# Substitutions in a nanobody against a RidA family protein

The target is a RidA family protein from Alphaproteobacteria: METERYDIIEGPGRPSICLGMARGDWFTTCCTANDFSLDITGQTRDIFDVFDRHMAEAGTDISKVLFVQFWLKHMSDYDAVNAVWADWIDPENPPARSCVRADMANPNALIEIRIYAARD

The starting nanobody, numbered sequentially along its chain: QVQLQESGGGLVQAGGSLRLSCAASERKLRIYNVGWFRQGPGKEREFAAAIRRGGLTTYYADSVKGRFTISRDNDKNTVYLQMNSLKPDDTAVYYCAAALRYRSPGAINPEDYDYWGQGTQVTVSS

The two are predicted to dock like this:
Amino acid sequence: METERYDIIEGPGRPSICLGMARGDWFTTCCTANDFSLDITGQTRDIFDVFDRHMAEAGTDISKVLFVQFWLKHMSDYDAVNAVWADWIDPENPPARSCVRADMANPNALIEIRIYAARD
Amino acid sequence: QVQLQESGGGLVQAGGSLRLSCAASERKLRIYNVGWFRQGPGKEREFAAAIRRGGLTTYYADSVKGRFTISRDNDKNTVYLQMNSLKPDDTAVYYCAAALRYRSPGAINPEDYDYWGQGTQVTVSS
């Protein structure tokens, strides 16, 4: 059973992590946006585009997502995030989702998201 | 994998309308982002329109904005391209394409799409 890793982070002064990984029949990925100058809609779309790429690389897709955690800098952004969510999610297979307020390590990050998905 | 089949092409007079359909078999189209591309005589394949899986975000080439509308109907497992005010320059083979992800913003590159239909001919007479 091989472990696959996506977007491995390396280099001087950087933590040794990856953004996404898969092993056996489960998969997880987590990140903040690649471009922190974007507004909340842009940062959220940026993250979901990364997630779609990682899911494709892992042989899974949006219909198999089981769990989603949102960490949101400002709860006033909740409705804007839900609009992006509605455009991204498979409504026939809604995952278990939680959304809470948090500060992220980068002060310009408006949102961080983690998902878990099944693999067949 | 998803298999795509376009329909609704044909011959139409300038100023007329057609609606193209892209239907999927074996898999639910609702989990895919879908685009329409076209290839005119002697031309390279070019972007026309795209729609994200949720149906709320759409993109259009400048040459078709205001005349073409992309939409999706998950109950029918189909994506549509409504083409109004057709011009002779719209004559092309129209292809639908699907992807689970995009590599670049705006979804305008053919390389962003993994699955393609066979194409349907649209001919606009003057």

All structures and outcomes here are computational predictions, assessed at the binding interface, and none has been measured.

## Step 1: K28R

After K28R, the predicted affinity for the target is lower. In CDR1, K28 has no stable target contact, yet with arginine there the nanobody can no longer be placed reliably. The charge is unchanged, and the contacts do not explain the loss. The starting design remains the running best.

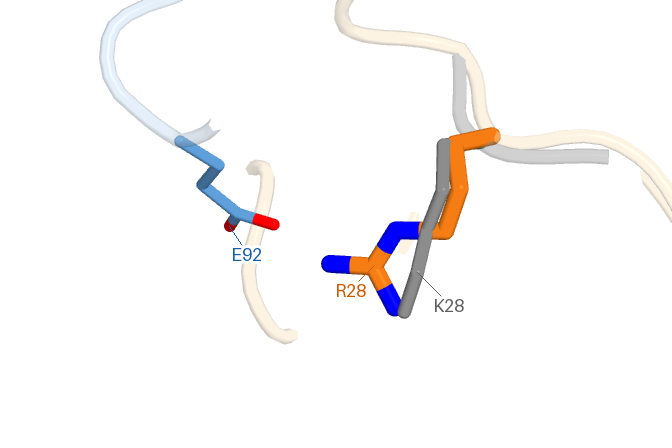
K28R near target E92, with the old side chain in gray, the new one in orange and the target in blue. These views use one predicted model apiece and draw its polar contacts as dashes; some don't hold up in repeat predictions, and the text doesn't count them.

## Step 2: R30T+G54L

The computed result for R30T+G54L is weaker binding. Binder R30 lies against target D90 and E92, forming a salt bridge with D90, while G54 in CDR2 makes a backbone-to-backbone hydrogen bond with target D87. The variant has no well-defined binding mode. Lost charge pairing or crowding by leucine could be responsible, and neither substitution is kept.

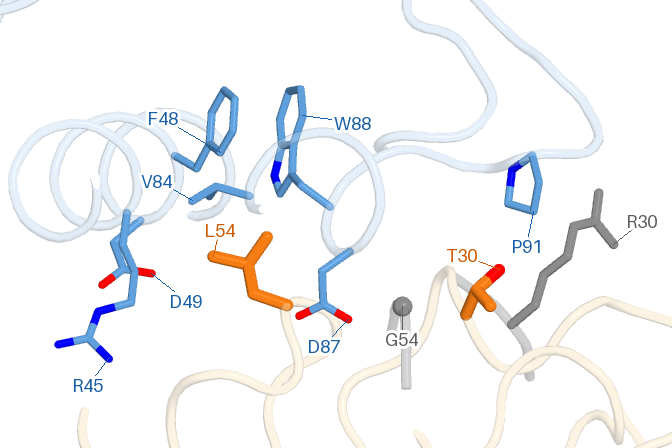
R30T+G54L, with target residues including R45, F48, D87 and W88.

## Step 3: T57A

As far as predicted binding goes, T57A is detrimental. In CDR2, T57 hydrogen-bonds to target R45 and D87, and its backbone also bonds to D87. With alanine, the docking becomes uncertain. A methyl group probably offers too little to replace the hydroxyl's bonds, so threonine stays.

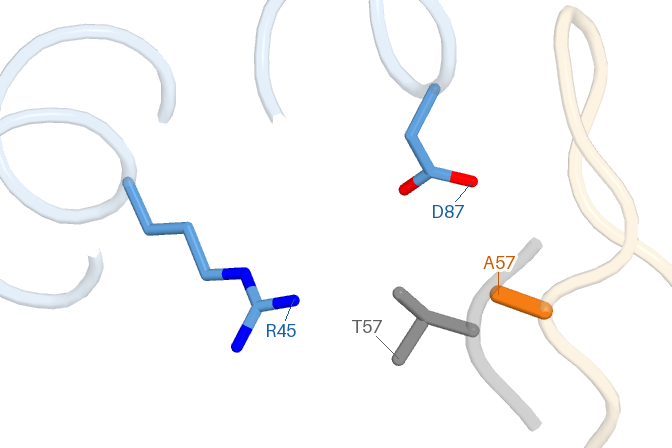
T57A beside target R45 and D87.

## Step 4: I31V+G54Y+L56F

The modelled effect of I31V+G54Y+L56F on binding, judged against the running best, is a reduction. Binder I31 rests against target D61, I62 and D90, and L56 against target A86 and D87. The backbones of G54 and L56 both bond to that same D87. The variant finds no convincing placement and is dropped. Two new aromatic rings may crowd CDR2, though shortening residue 31 could also contribute.

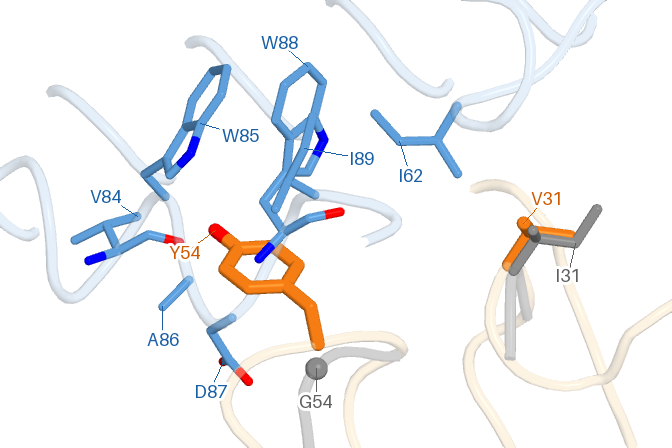
G54Y and I31V laid onto the earlier pose, with target I62 and V84 through I89.

## Step 5: G54S+P105I

Compared with the running best, G54S+P105I produces tighter predicted binding. Where glycine offered only its backbone, S54 both hydrogen-bonds to target D87 and sits against it, a natural role for a small hydroxyl side chain beside an aspartate. Binder residue 105, in CDR3, has no persistent contact as either proline or isoleucine.

Elsewhere, binder R52 gains a salt bridge with target D87 and Y102 settles against target D52. Binder G55 and L56 lose their backbone bonds to D87, and binder R53 its packing against target W88. Serine looks the likelier contributor, but its effect is not isolated. Both substitutions carry forward.

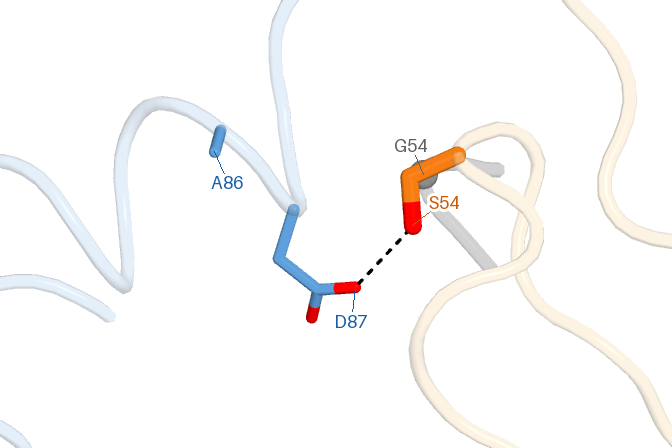
G54S beside target A86 and D87.

## Step 6: L29F

After L29F, the affinity is predicted to be higher. Neither leucine nor phenylalanine at this CDR1 position touches the target consistently. Binder R101 gains a salt bridge with target D49, while R30 stops packing against target D90. The benefit is presumably indirect, perhaps through the way the ring supports the loops. F29 joins the running best.

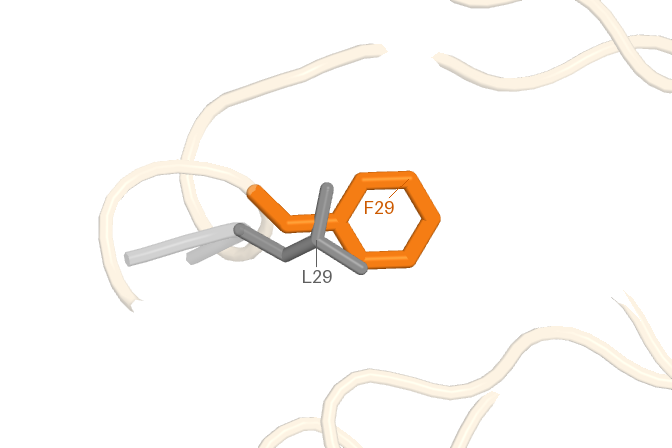
L29F, with no target residue close enough to be drawn.

## Step 7: L100H+R103P

For L100H+R103P, the computation gives much weaker binding. In CDR3, L100 leans on target D61, whereas histidine only grazes target D52 and A56. Binder residue 103 just brushes target D49 before and after.

Binder R53 regains its packing against target W88, but R101 comes off target D52, and S104 loses both its packing against target R45 and its backbone bond to D49. This suggests a disturbed CDR3, whether from the polar histidine or from proline's restricted backbone. The pair is discarded.

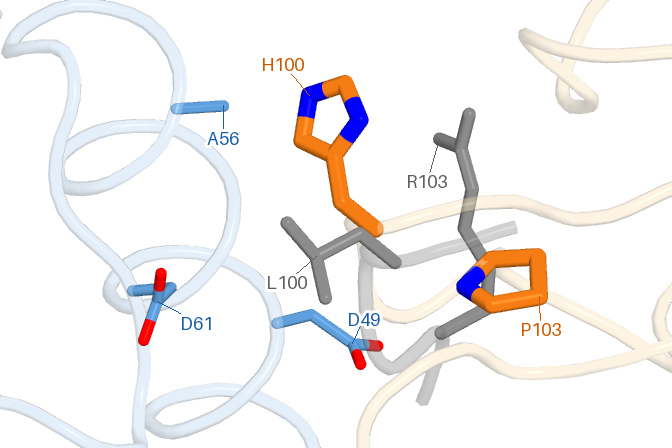
L100H+R103P, with target D49, A56 and D61.

## Step 8: S54R+L100M

For modelled binding, S54R+L100M is strongly detrimental. It replaces the serine bonded to target D87 and the leucine resting on target D61, and no reliable complex emerges. Arginine might seem a good partner for an aspartate, but it may be too long for this spot. Methionine's share cannot be separated, and neither is kept.

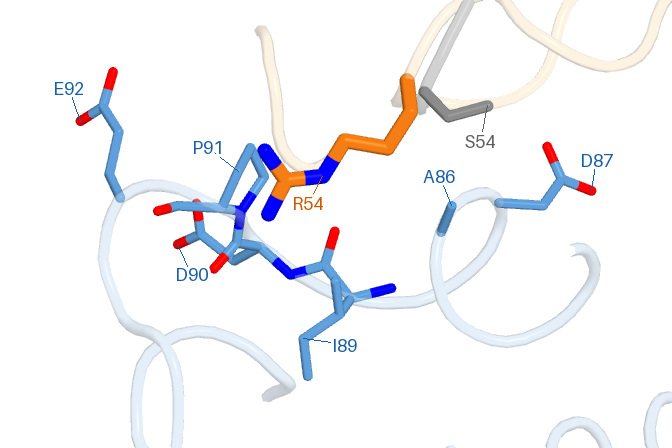
S54R laid onto the earlier pose, with target residues including A86, D87 and D90.

## Step 9: S54G+T57S+N109D

Judged against the running best, S54G+T57S+N109D brings a large reduction in predicted binding. Binder S54 and T57 each hydrogen-bond to target D87; their replacements reach it only through the backbone, and the nanobody docks differently. Binder residue 109 makes no lasting contact either way, although aspartate adds negative charge to a binder facing an acidic surface. A weaker hold on D87 is a plausible cause, and the running best stands.

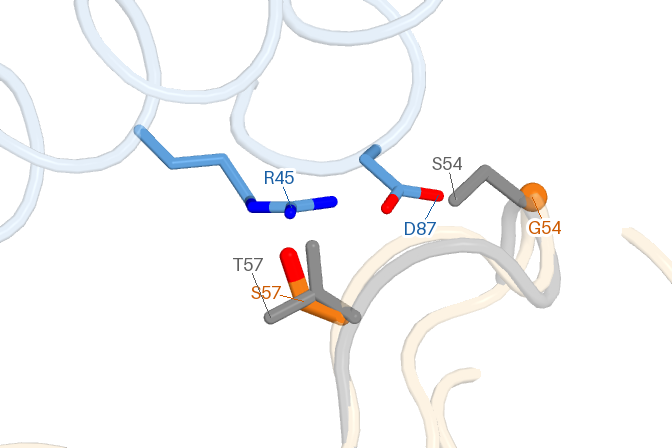
T57S and S54G near target R45 and D87, with the old binder laid onto the new pose.

## Step 10: R53V+S54N

R53V+S54N in the binder produces far looser computed binding than the running best. Binder R53 forms a salt bridge with target D52 and a hydrogen bond to the backbone of target W88, while S54 holds target D87. Valine has neither arginine's charge nor its reach, and asparagine needs more room than serine. Either could explain why the variant's position is unresolved, and both are set aside.

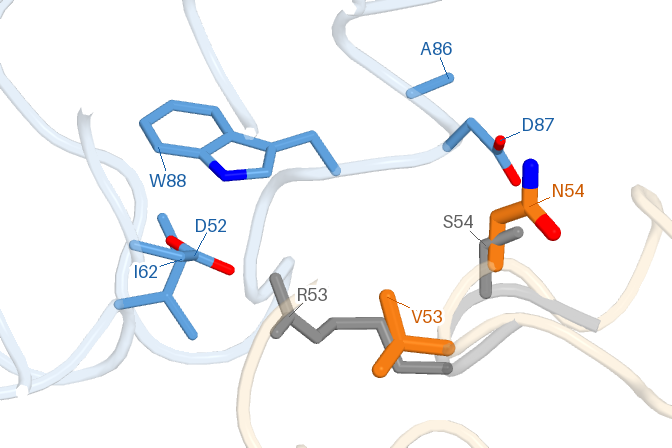
R53V+S54N laid onto the earlier pose, with target residues including D52, D87 and W88.

## Step 11: K28N+I31L+T57Y

After K28N+I31L+T57Y, the expected affinity is about the same. Binder K28 by now forms a salt bridge with target D61, which asparagine gives up. L31 keeps isoleucine's contacts with target I62 and D90 but exchanges D61 for S63. Y57 lies against target D87 instead of hydrogen-bonding to it, and binder L56 also comes to rest there. New packing may offset the lost polar contacts, something alanine at 57 could hardly provide. The running best is unchanged.

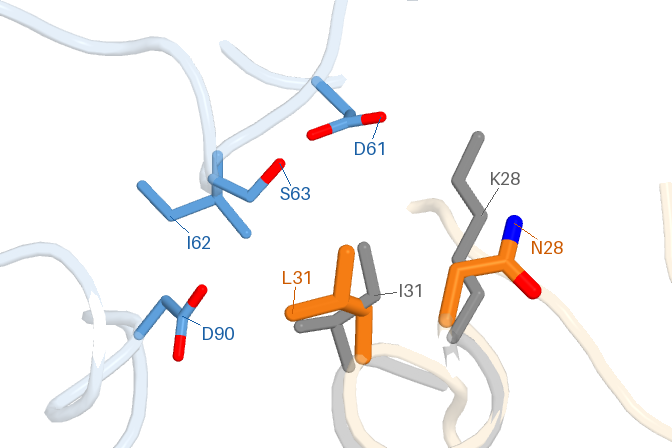
I31L and K28N, with target D61, I62, S63 and D90.

## Step 12: R30H+R53W+S54V

The prediction for R30H+R53W+S54V is much weaker binding. In the running best, R30 pairs with target D90 and E92, binder R53 with target D52, and S54 bonds to target D87. Histidine is mostly uncharged, tryptophan cannot form a salt bridge, and valine has no hydroxyl. Together these losses probably account for the lack of a settled binding mode. None is carried forward.

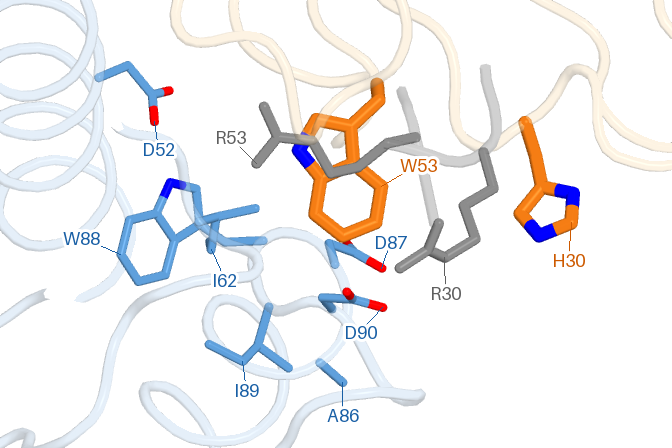
R53W and R30H, with target residues including D52, W88 and D90.

## Step 13: L56N+R101Y

In terms of predicted binding, L56N+R101Y is highly detrimental. Binder L56 makes a nonpolar contact with target A86. R101 forms a salt bridge with target D49 and lies along target D52 and R53. Tyrosine would relieve the like-charge approach to that target arginine, but it also forfeits the salt bridge, and asparagine is a poorer match for alanine. The variant cannot be docked with confidence and is dropped.

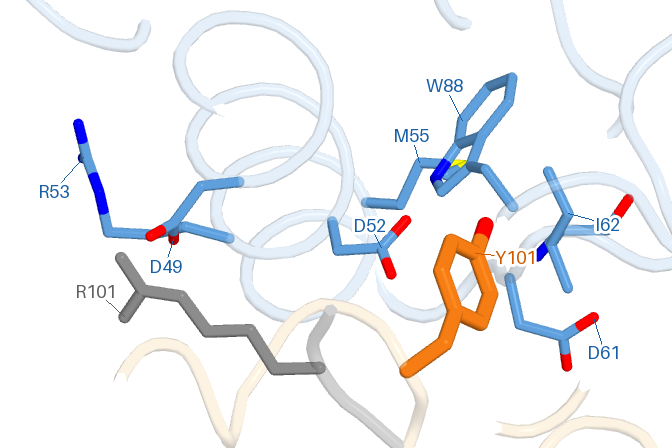
R101Y laid onto the earlier pose, with target residues including D49, D52 and R53.

## Step 14: L56K+L100I+A107N

The effect of L56K+L100I+A107N on computed binding is an improvement over the running best. K56 only skims target A86 and D87, where leucine rested on A86. I100 preserves the contact with target D61, and binder residue 107 has no regular partner before or after.

Binder R103 gains a salt bridge with target D49, while Y102 loses its hydrogen bond and packing with target D87. The new salt bridge and lysine's added positive charge may suit this acidic site, but no single substitution can take the credit. All three are kept.

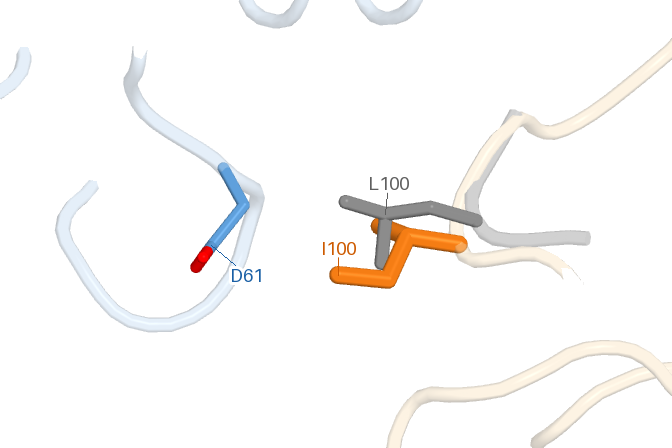
L100I beside target D61.

## Step 15: S104N

Set against the running best, S104N produces looser modelled binding. Binder S104 fits against target R45 and D49, bonding to D49 through both side chain and backbone. Asparagine still touches R45 but bonds instead to the backbone of target G42.

Binder I100 loses target D61 and Y102 its packing against target D52, although Y102 recovers its contacts with target D87 and binder R53 its packing against W88. The longer side chain seems to shift CDR3, so serine stays.

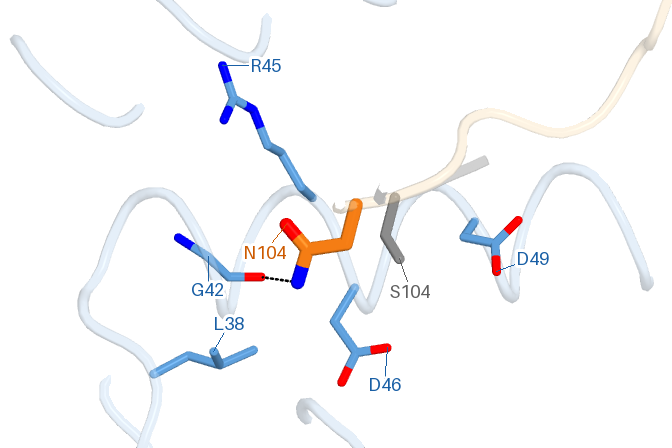
S104N, with target L38, G42, R45, D46 and D49.

## Step 16: R27H+R30Y

After R27H+R30Y, the predicted affinity is far lower. Both CDR1 arginines form salt bridges with target E92, and R30 also pairs with target D90. With histidine and tyrosine, the nanobody has no dependable placement, probably because neither ring supplies the charge these carboxylates favor. The pair is rejected.

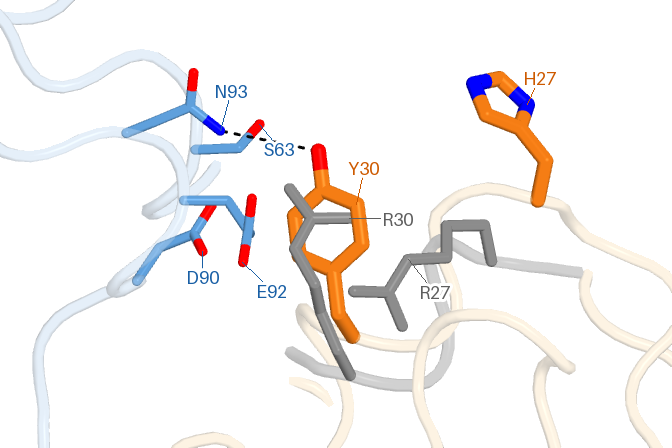
R30Y and R27H, with target S63, D90, E92 and N93.

## The final design: L29F+G54S+L56K+L100I+P105I+A107N

The best design overall comes from step 14: QVQLQESGGGLVQAGGSLRLSCAASERKFRIYNVGWFRQGPGKEREFAAAIRRSGKTTYYADSVKGRFTISRDNDKNTVYLQMNSLKPDDTAVYYCAAAIRYRSIGNINPEDYDYWGQGTQVTVSS

It is predicted to bind far better than the starting nanobody, with moderate confidence in the modelled interface.

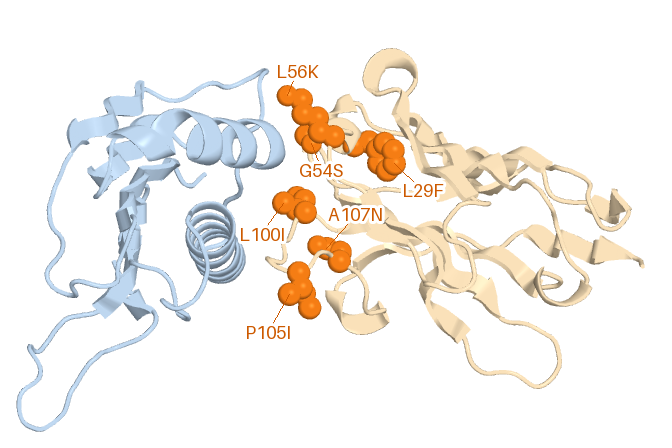
The whole final complex, with the target pale blue, the binder pale orange and the side chains that differ from the start as orange spheres.

## What this target wants from a binder

The predictions favor positive side chains spread across this acidic surface. In CDR1, R27, K28 and R30 pair with the target's E92, D61 and D90, while I31 supplies aliphatic packing against target I62. In CDR2, R52 and R53 pair with target D87 and D52 respectively, and the small hydroxyl residues S54 and T57 converge on D87. In CDR3, R101, R103 and a compact S104 engage target D49, leucine or isoleucine at 100 meets target D61, and the Y102 ring lies against target R45, F48, D52 and W88. Phenylalanine is favored at binder position 29 despite having no stable target contact.

The predictions argue against replacing the binder's interface arginines or putting anything larger than serine at 54, although those substitutions appear only in combinations. Arginine at 28, alanine at 57 and asparagine at 104 each lower predicted binding on their own. Tyrosine at 57 is tolerated in one combination, suggesting that this position needs a side chain able to engage target D87, whether by hydrogen bonding or by packing.